The most distinctive residue of this binding site is a tyrosine on an exposed strand, touched by all three variable loops of the starting binder. It belongs to the target, a Rieske domain-containing protein from an Acidobacteriota bacterium. The binder is a nanobody, a single antibody domain that makes its contacts through the loops CDR1, CDR2 and CDR3.

Target sequence: MAEWVKVMELEAIPPEGGYALAGEEEILLVRDGQQVFAIGYLCSHQDMELEGGAREGGTWVCPHHGARFDLRTGEAVSMPAVDPVPVFPTRVEDGWVYVRLGGKP
Starting binder sequence: QVQLQESGGGLVQAGGSLRLSCTASGRLLIPAEWGWFRQAPGKEREFVATVIRPGGSTDYADSVKGRFTISRDNAKNTVYLQMNSLKPEDTAVYYCAATNFVPRGRRTPFLYWGQGTQVTVSS

Here is the predicted structure of the unmutated complex.
Amino acid sequence: MAEWVKVMELEAIPPEGGYALAGEEEILLVRDGQQVFAIGYLCSHQDMELEGGAREGGTWVCPHHGARFDLRTGEAVSMPAVDPVPVFPTRVEDGWVYVRLGGKP
Amino acid sequence: QVQLQESGGGLVQAGGSLRLSCTASGRLLIPAEWGWFRQAPGKEREFVATVIRPGGSTDYADSVKGRFTISRDNAKNTVYLQMNSLKPEDTAVYYCAATNFVPRGRRTPFLYWGQGTQVTVSS
Repeated sequence: MAEWVKVMELEAIPPEGGYALAGEEEILLVRDGQQVFAIGYLCSHQDMELEGGAREGGTWVCPHHGARFDLRTGEAVSMPAVDPVPVFPTRVEDGWVYVRLGGKP
Repeated sequence: QVQLQESGGGLVQAGGSLRLSCTASGRLLIPAEWGWFRQAPGKEREFVATVIRPGGSTDYADSVKGRFTISRDNAKNTVYLQMNSLKPEDTAVYYCAATNFVPRGRRTPFLYWGQGTQVTVSS
């Protein structure tokens, strides 16, 4: 069964993102207005952290080598990354953000 | 609902040691950050120690550096505070705290708090 993890109030999640731990899954949370995206915390290129990068439209740009990932699908959309990162479903309920365990590329 | 339960408090003579534990229960998450705080009578609650994931970085209040050690056991979903060389000034109610989110470049507001355990250090 899928499990939902209570993470943080929506208003406390900055646009720059942050680190979340949902079960044993390390997650980057990214806020875009009233939407929150949850992707794997590590870039698929060299397993360096994605935190510290930037959102550009519907993509996240890795701070280390500029790899880009689609925030909805996790697909690598620019070099040097070729493999996707996991994506975790999110929901906002009563002002709180929840993330579902078991992200998939 | 996550609940935090502290244990290990008590009465100890100055110079002695105590080990506090705090276990998370309920609909369980492994916290991204654990913290210990304390509150002496008539004073505001103060920070004691924290440990974060990723990297396992720790931080301590200056007043306890070198005497207290925070650690965690993920398998038991438990955080510890080893308190050595205790002083009467360490007398307080000690609270554990936890949270699942660490915003970039700042400390996390703690979401969950224990009920507290009394530590009394006599002269």

Residues are numbered sequentially along each chain, not by an antibody scheme. The effect of each sequence change is inferred from how a structure prediction model rates the interface, so structures and outcomes alike are computed, not measured.

The tyrosine is target Tyr19. In the starting model, binder Ala32 (CDR1), Pro54 (CDR2), and Phe101 and Val102 (CDR3) all meet it. Phe101 reaches furthest, also covering target Val7, Met8, Ile13, Pro14, Gly18 and Leu29. Nearby, the backbones of binder Asn100 and target Leu21 hydrogen-bond to each other. In each trial below, mutations are made to the template, meaning the best design so far.

Trial 1 combines two CDR3 mutations, Phe101Arg and Tyr112Ile. With both installed, the binder is predicted to prove a far inferior one, and the template stays. In the template, Phe101 lies among the mostly nonpolar target residues just listed, while Tyr112 only grazes target Lys6. The model finds no placement it trusts for the variant. A likely reason is that arginine brings a positive charge to a greasy surface, though the pair is not separated.

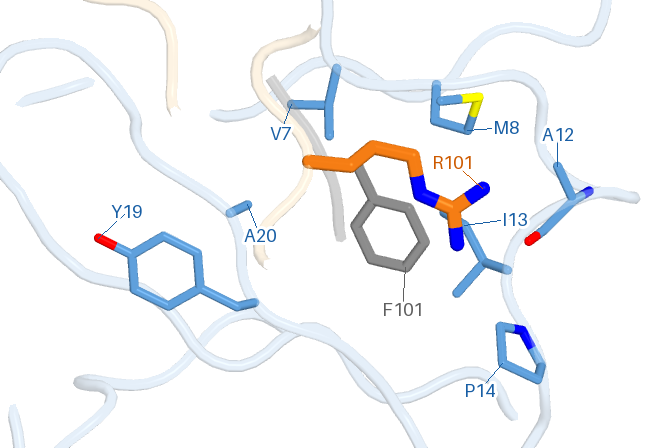
Phe101Arg laid onto the earlier design's pose, with the old side chain in gray, the new one in orange, and target residues including Val7, Met8, Pro14 and Tyr19 in blue. Dashes in these pictures mark polar contacts in a single prediction; the text goes by what most predictions agree on, which may be fewer bonds.

Trial 2 pairs Arg27Glu in CDR1 with Tyr112Thr in CDR3. Introduce them and what you get is a predicted decline in binding, so the template is kept. Arg27 makes light contact with target Glu3 and Trp4, and Tyr112 with Lys6. Glu27 would put a negative charge near the negative Glu3, and repulsion may contribute. The variant's own contacts are too uncertain to read, and Tyr112Thr may share the blame.

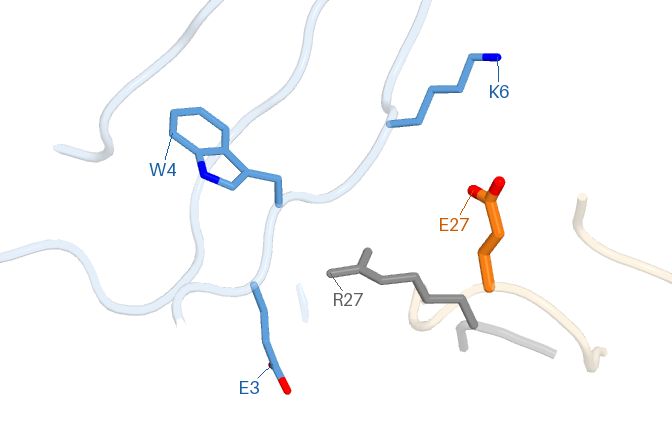
Arg27Glu near target residues Glu3, Trp4 and Lys6.

Trial 3 brings Thr108Val and Leu111Pro, both in CDR3. This variant should bind the target more tightly than the template, according to the model, and it becomes the new template. Val108 adds a light touch on target Ala12 to the one on Met8, and Pro111 keeps Leu111's packing on Met8 and Trp96. Elsewhere, binder Arg104 gains a salt bridge with target Glu49, while Phe101 loses Val7 and the Asn100 side chain loses its hydrogen bond to the backbone of Lys6. Valine suits a nonpolar neighborhood better than threonine, which may help, but the two mutations share the credit.

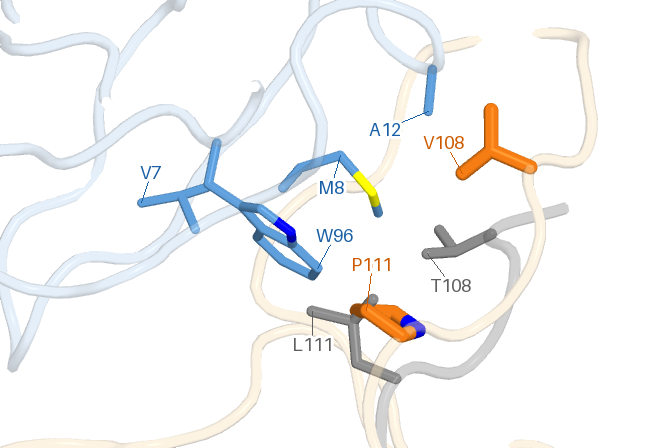
Leu111Pro and Thr108Val beside target residues Val7, Met8, Ala12 and Trp96.

Trial 4 makes three mutations: Arg53His in CDR2, and Pro103Arg and Pro109Arg in CDR3. The variant shows much reduced predicted binding, and the template carries on. Before the change, Arg53 packs against target Tyr19, Pro103 against Pro14, and Pro109 lightly touches Met8. Afterward, none of the three has a dependable position. Arginine is bulkier than proline and charged, a plausible misfit against Pro14, but the trial cannot say which mutation does the damage.

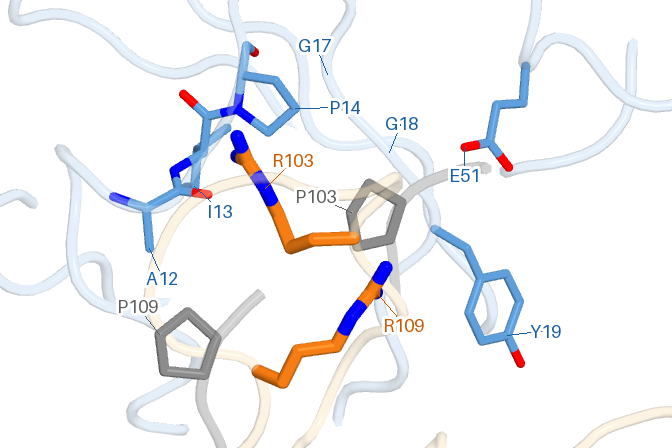
Pro103Arg and Pro109Arg laid onto the earlier design's pose, near target residues including Ala12, Pro14, Gly17 and Glu51.

Trial 5 changes CDR1 at three places: Leu28Asn, Ile30Met and Ala32Val. The binder is changed by all three at once, and what follows for binding is a large predicted impairment. The template is unchanged. There, Leu28 rests on target Glu3 and Leu101, Ile30 on Leu21 and Glu24, and Ala32 on Tyr19 and Leu21. Asparagine is polar where leucine met Leu101, which may cost some packing. With no reliable model of the variant, the three effects stay tangled.

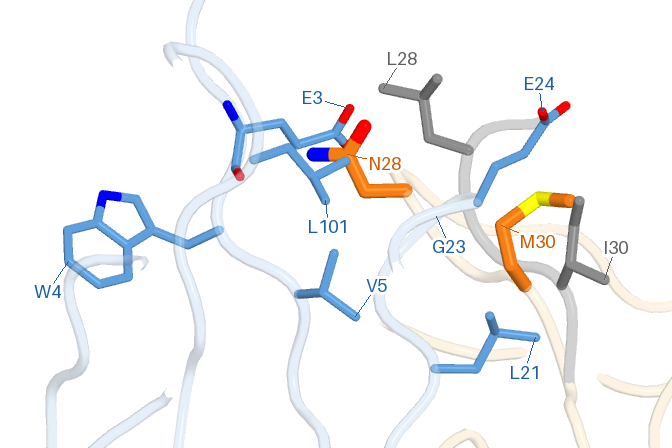
Leu28Asn and Ile30Met laid onto the earlier design's pose, near target residues including Glu3, Leu21, Glu24 and Leu101.

Trial 6 is a single mutation in CDR2, Pro54Arg. The interaction made by this variant is predicted to gain strength over the template, and the mutation is carried forward. In the current template, Pro54 has no lasting contact with the target. Arg54 packs on target Tyr19 and Tyr41 and forms salt bridges with Glu26 and Glu49, while neighboring Arg53 gives up its contact with Tyr19. The likely reason is charge: a positive side chain now meets two negative ones.

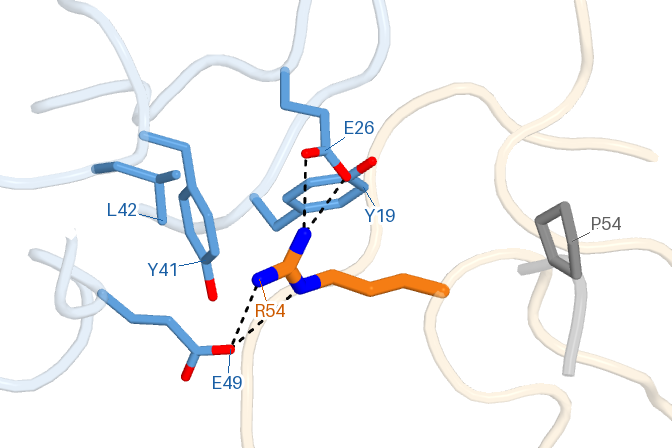
Pro54Arg with target residues Tyr19, Glu26, Tyr41, Leu42 and Glu49.

Trial 7 combines Arg27Tyr and Trp34Met in CDR1 with Asn100Ala in CDR3. With these installed, the binder is predicted to prove far inferior, and the template remains. Arg27 now has a salt bridge with target Glu3, which tyrosine cannot make. Asn100 packs on Val7 and pairs backbone to backbone with Leu21. Trp34 has no steady contact with the target, so any effect it has would have to be indirect. The variant's interface is unresolved, and so is the culprit.

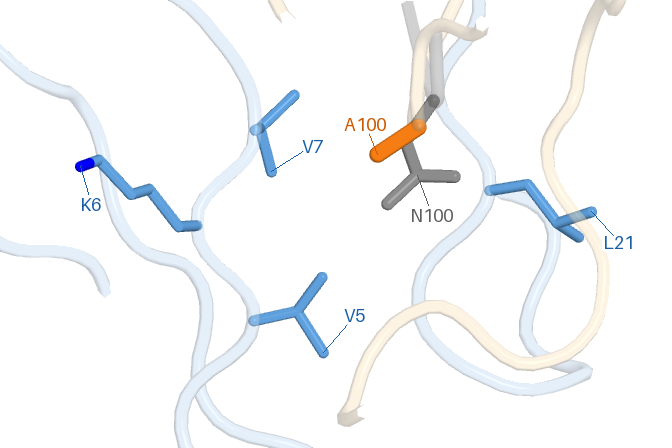
Asn100Ala laid onto the earlier design's pose, near target residues Val5, Lys6, Val7 and Leu21.

Trial 8 joins Leu29Phe in CDR1 with Thr99Asn and Pro103Ser in CDR3. Introduce them and what you get is a predicted improvement in binding, and all three enter the template. Ser103 keeps the packing on target Pro14, and its side chain adds a hydrogen bond to the backbone of Gly17. That is a plausible source of the gain, since proline's side chain cannot form one. Phe29 stays clear of the target and Asn99 only brushes Val7 and Met8. Phe101 also regains Val7, and the Asn100 side chain recovers its hydrogen bond to the backbone of Lys6. No single mutation can claim the result.

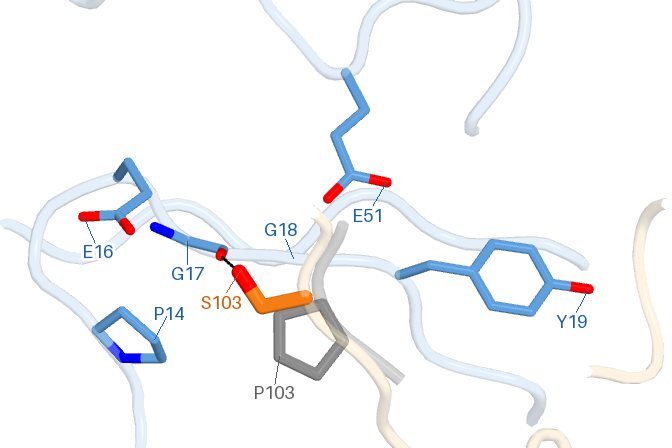
Pro103Ser near target residues including Pro14, Glu16, Gly17 and Glu51.

Trial 9 mutates Leu28Ile in CDR1 with Asn100Glu and Ser103Ala in CDR3. This variant should bind the target much less tightly than the template, by the model's reckoning, so the template holds. Leu28 packs on target Glu3, Val5 and Gly23 and shares a backbone hydrogen bond with Gly23. Alanine at 103 has no hydroxyl to replace serine's hydrogen bond to Gly17, one possible loss among three changes. No trustworthy pose is available to divide the blame.

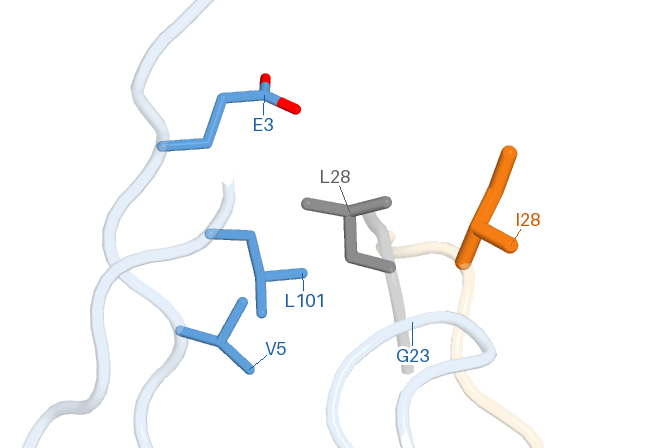
Leu28Ile laid onto the earlier design's pose, near target residues Glu3, Val5, Gly23 and Leu101.

Trial 10 tests Val102Gly alone, in CDR3. The variant shows much reduced predicted binding, and the template is retained. Here the contacts can be compared directly. Gly102 keeps the backbone hydrogen bond with target Tyr19 but, having no side chain, loses the packing on that ring. Next door, Phe101 lets go of Ile13, Pro14 and Gly18. The inference is that valine's bulk matters here, both for its own contact and perhaps for holding Phe101 in place.

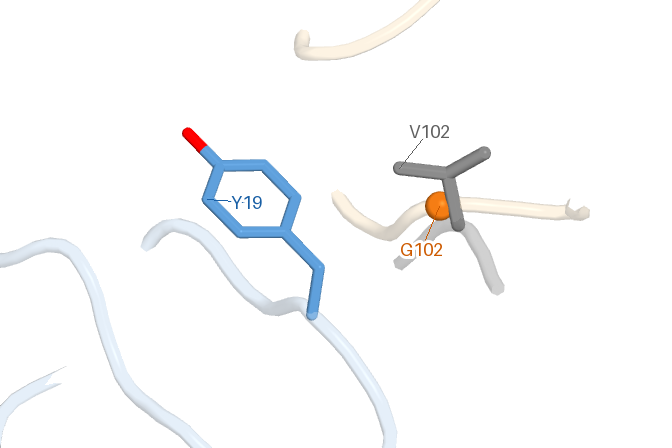
Val102Gly beside target residue Tyr19.

Trial 11 pairs Arg27Tyr with Asn100Ala. The binder is changed at both positions, and what follows for binding is no clear net effect in the prediction. The template is not replaced. Tyr27 gives up the salt bridge and only skims target Glu3 and Trp4. Ala100 loses the side-chain hydrogen bond to Lys6 but packs on Val7 and keeps the backbone pairing with Leu21. That surviving backbone link may explain the tolerance. Trial 7 held these same two mutations plus Trp34Met, which puts suspicion on the loss of Trp34, although the templates differed.

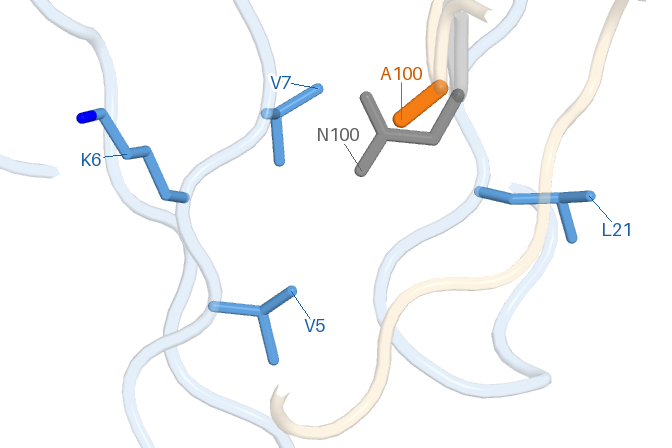
Asn100Ala near target residues Val5, Lys6, Val7 and Leu21.

Trial 12 brings Phe101Leu, Pro111Gln and Tyr112Lys, all in CDR3. The interaction made by this variant is predicted to lose much of its strength against the template, which stays. Phe101 now also covers target Ala20, and Pro111 sits on Met8 and Trp96. Leucine is nonpolar like phenylalanine but lacks the aromatic ring, so it may cover less of this surface. The other two mutations could matter equally, and the model offers no firm pose to judge by.

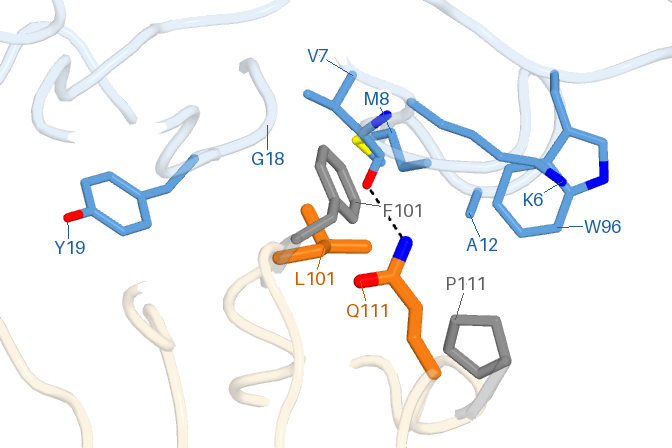
Phe101Leu and Pro111Gln near target residues including Val7, Met8, Tyr19 and Trp96.

Trial 13 alters three CDR3 neighbors: Asn99Pro, Asn100Asp and Phe101Met. With them installed, the binder is predicted to prove far inferior, and the template survives. Asn99 makes only glancing contact with target Val7 and Met8, while Asn100 and Phe101 keep their roles at Lys6, Leu21 and the nonpolar patch. Methionine is nonpolar but, like leucine, not aromatic, a possible weakness. The three changes remain unseparated and the variant's contacts unresolved.

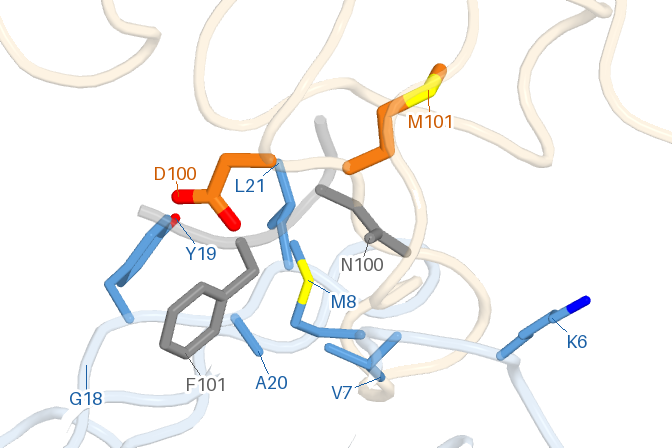
Phe101Met and Asn100Asp laid onto the earlier design's pose, near target residues including Lys6, Val7, Tyr19 and Leu21.

Trial 14 is Pro31Thr alone, in CDR1. Introduce it and what you get is a large predicted decline in binding, so the template is kept. Pro31 does no more than graze target Leu21. The contacts do not explain so large a loss, and without a dependable pose for the variant the cause stays open.

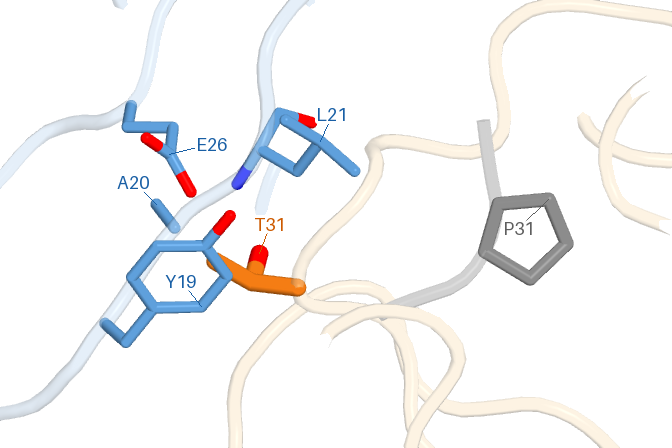
Pro31Thr laid onto the earlier design's pose, near target residues Tyr19, Ala20, Leu21 and Glu26.

Trial 15 makes Arg54Pro in CDR2 with Asn100Thr and Ser103Pro in CDR3. This variant should bind the target much less tightly than the template, the model suggests, and the template stands. Pro54 barely reaches target Tyr19 and Glu26, and both salt bridges vanish. Thr100 hydrogen-bonds through its side chain to the backbone of Val7 but loses the backbone pairing with Leu21. Pro103 keeps Pro14 and loses the bond to Gly17. The whole binder also shifts, and Leu28 trades Gly23 for Trp4. Losing the charge of Arg54 is a likely contributor, not a proven sole cause.

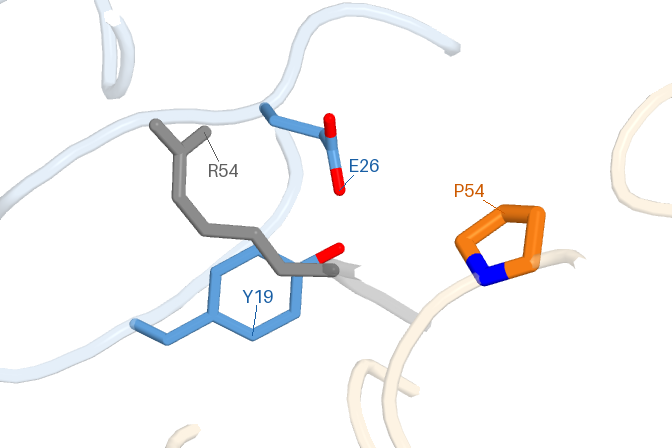
Arg54Pro with target residues Tyr19 and Glu26.

Trial 16 pairs Asn100Ala with Pro111Asp in CDR3. The variant shows much reduced predicted binding, and the template is unchanged. Pro111 packs on target Met8 and Trp96, where aspartate would place a negative charge against nonpolar surface. Since Asn100Ala was tolerated beside Arg27Tyr in trial 11, Pro111Asp is the likelier problem, though it is never tested alone.

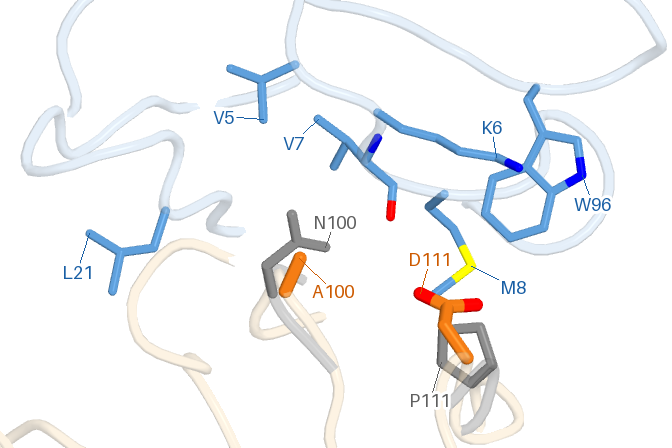
Asn100Ala and Pro111Asp laid onto the earlier design's pose, near target residues including Lys6, Val7, Met8 and Trp96.

Trial 17 joins Gly55Thr in CDR2 with Asn100Ala. The binder is changed at both sites, and what follows for binding is again no clear net effect in the prediction, so the template stays. Residue 55 has no steady contact before or after. Ala100 once more drops the side-chain hydrogen bond to Lys6 and keeps the backbone one with Leu21, which probably matters more.

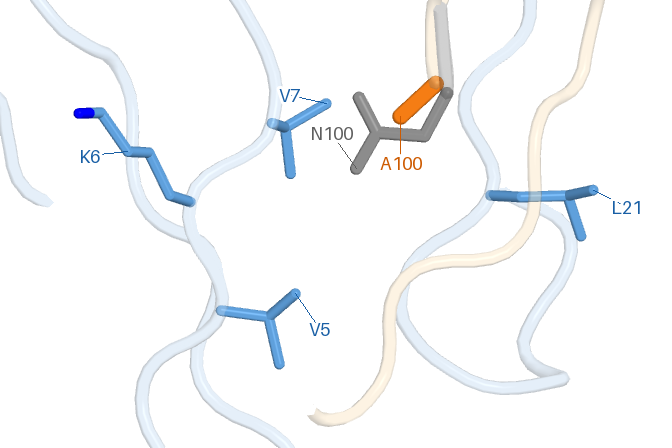
Asn100Ala near target residues Val5, Lys6, Val7 and Leu21.

Trial 18 is Asn100Glu alone. The interaction made by this variant is predicted to lose much of its strength against the template, which is kept. Alanine at this position was tolerated in two pairings, so losing asparagine's side-chain bond is probably not the main trouble. Glutamate is larger and negatively charged, and either trait may suit this stretch of strand poorly, even with Lys6 close by. The model gives no reliable pose to settle it.

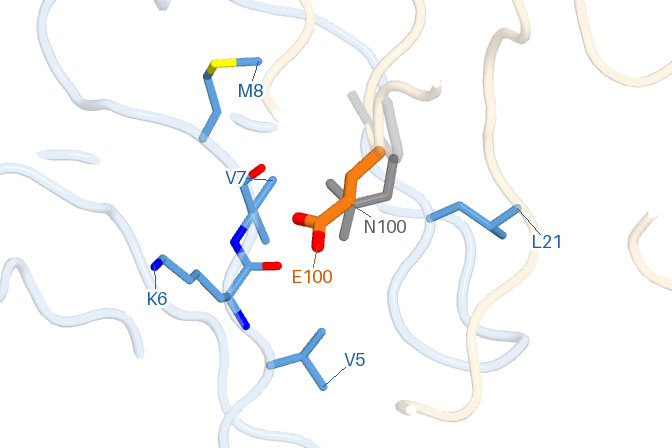
Asn100Glu laid onto the earlier design's pose, near target residues including Lys6, Val7, Met8 and Leu21.

The overall best is therefore the template that emerged from trial 8, carrying Leu29Phe, Pro54Arg, Thr99Asn, Pro103Ser, Thr108Val and Leu111Pro. Its predicted binding is far better than the starting design's.

Best binder sequence: QVQLQESGGGLVQAGGSLRLSCTASGRLFIPAEWGWFRQAPGKEREFVATVIRRGGSTDYADSVKGRFTISRDNAKNTVYLQMNSLKPEDTAVYYCAANNFVSRGRRVPFPYWGQGTQVTVSS

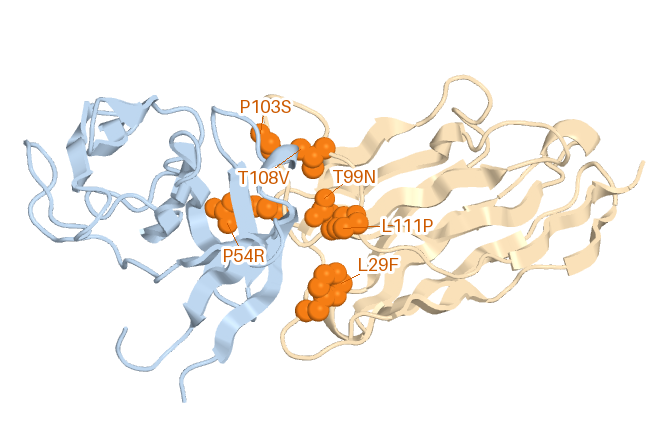
The whole final complex, with the target in pale blue, the binder in pale orange, and the side chains that differ from the start as orange spheres.

What does this target want from a binder? First, the predictions favor an aromatic, nonpolar residue at 101, spread over target Val7, Met8, Pro14, Tyr19 and their neighbors. Arginine, leucine and methionine all appear there in losing variants, though never alone. Beside it, valine at 102 is better supported: glycine fails by itself, even with the backbone bond to Tyr19 intact.

Second, they favor positive charge facing the target's glutamates. Arg54 is the clearest case, a gain from one mutation, with salt bridges to Glu26 and Glu49. In the final model Arg104 pairs with Glu49 and Glu51, and Arg106 with Glu16, but neither was ever mutated. Arg27 pairs with Glu3, yet tyrosine does about as well alongside Asn100Ala. Glutamate at 27 is best avoided, with the caution that it was tested beside another change.

Third, position 100 seems to work mainly through its backbone bond to Leu21. Asparagine or small, neutral alanine is acceptable, and glutamate is to be avoided. Aspartate and threonine occur only in losing groups. At 103, a small side chain that can hydrogen-bond to Gly17 looks favorable; arginine, alanine and a return to proline all sit in losing combinations. Proline at 111 and valine at 108 suit the nonpolar surface around Met8, but they arrived together, and polar or charged replacements at 111 are doubtful.

Finally, CDR1 appears to need its nonpolar contacts from Leu28, Ile30 and Ala32, although their separate contributions are unknown. Pro31 is best left alone, for reasons the contacts do not show, and Trp34 probably is too, despite never steadily touching the target.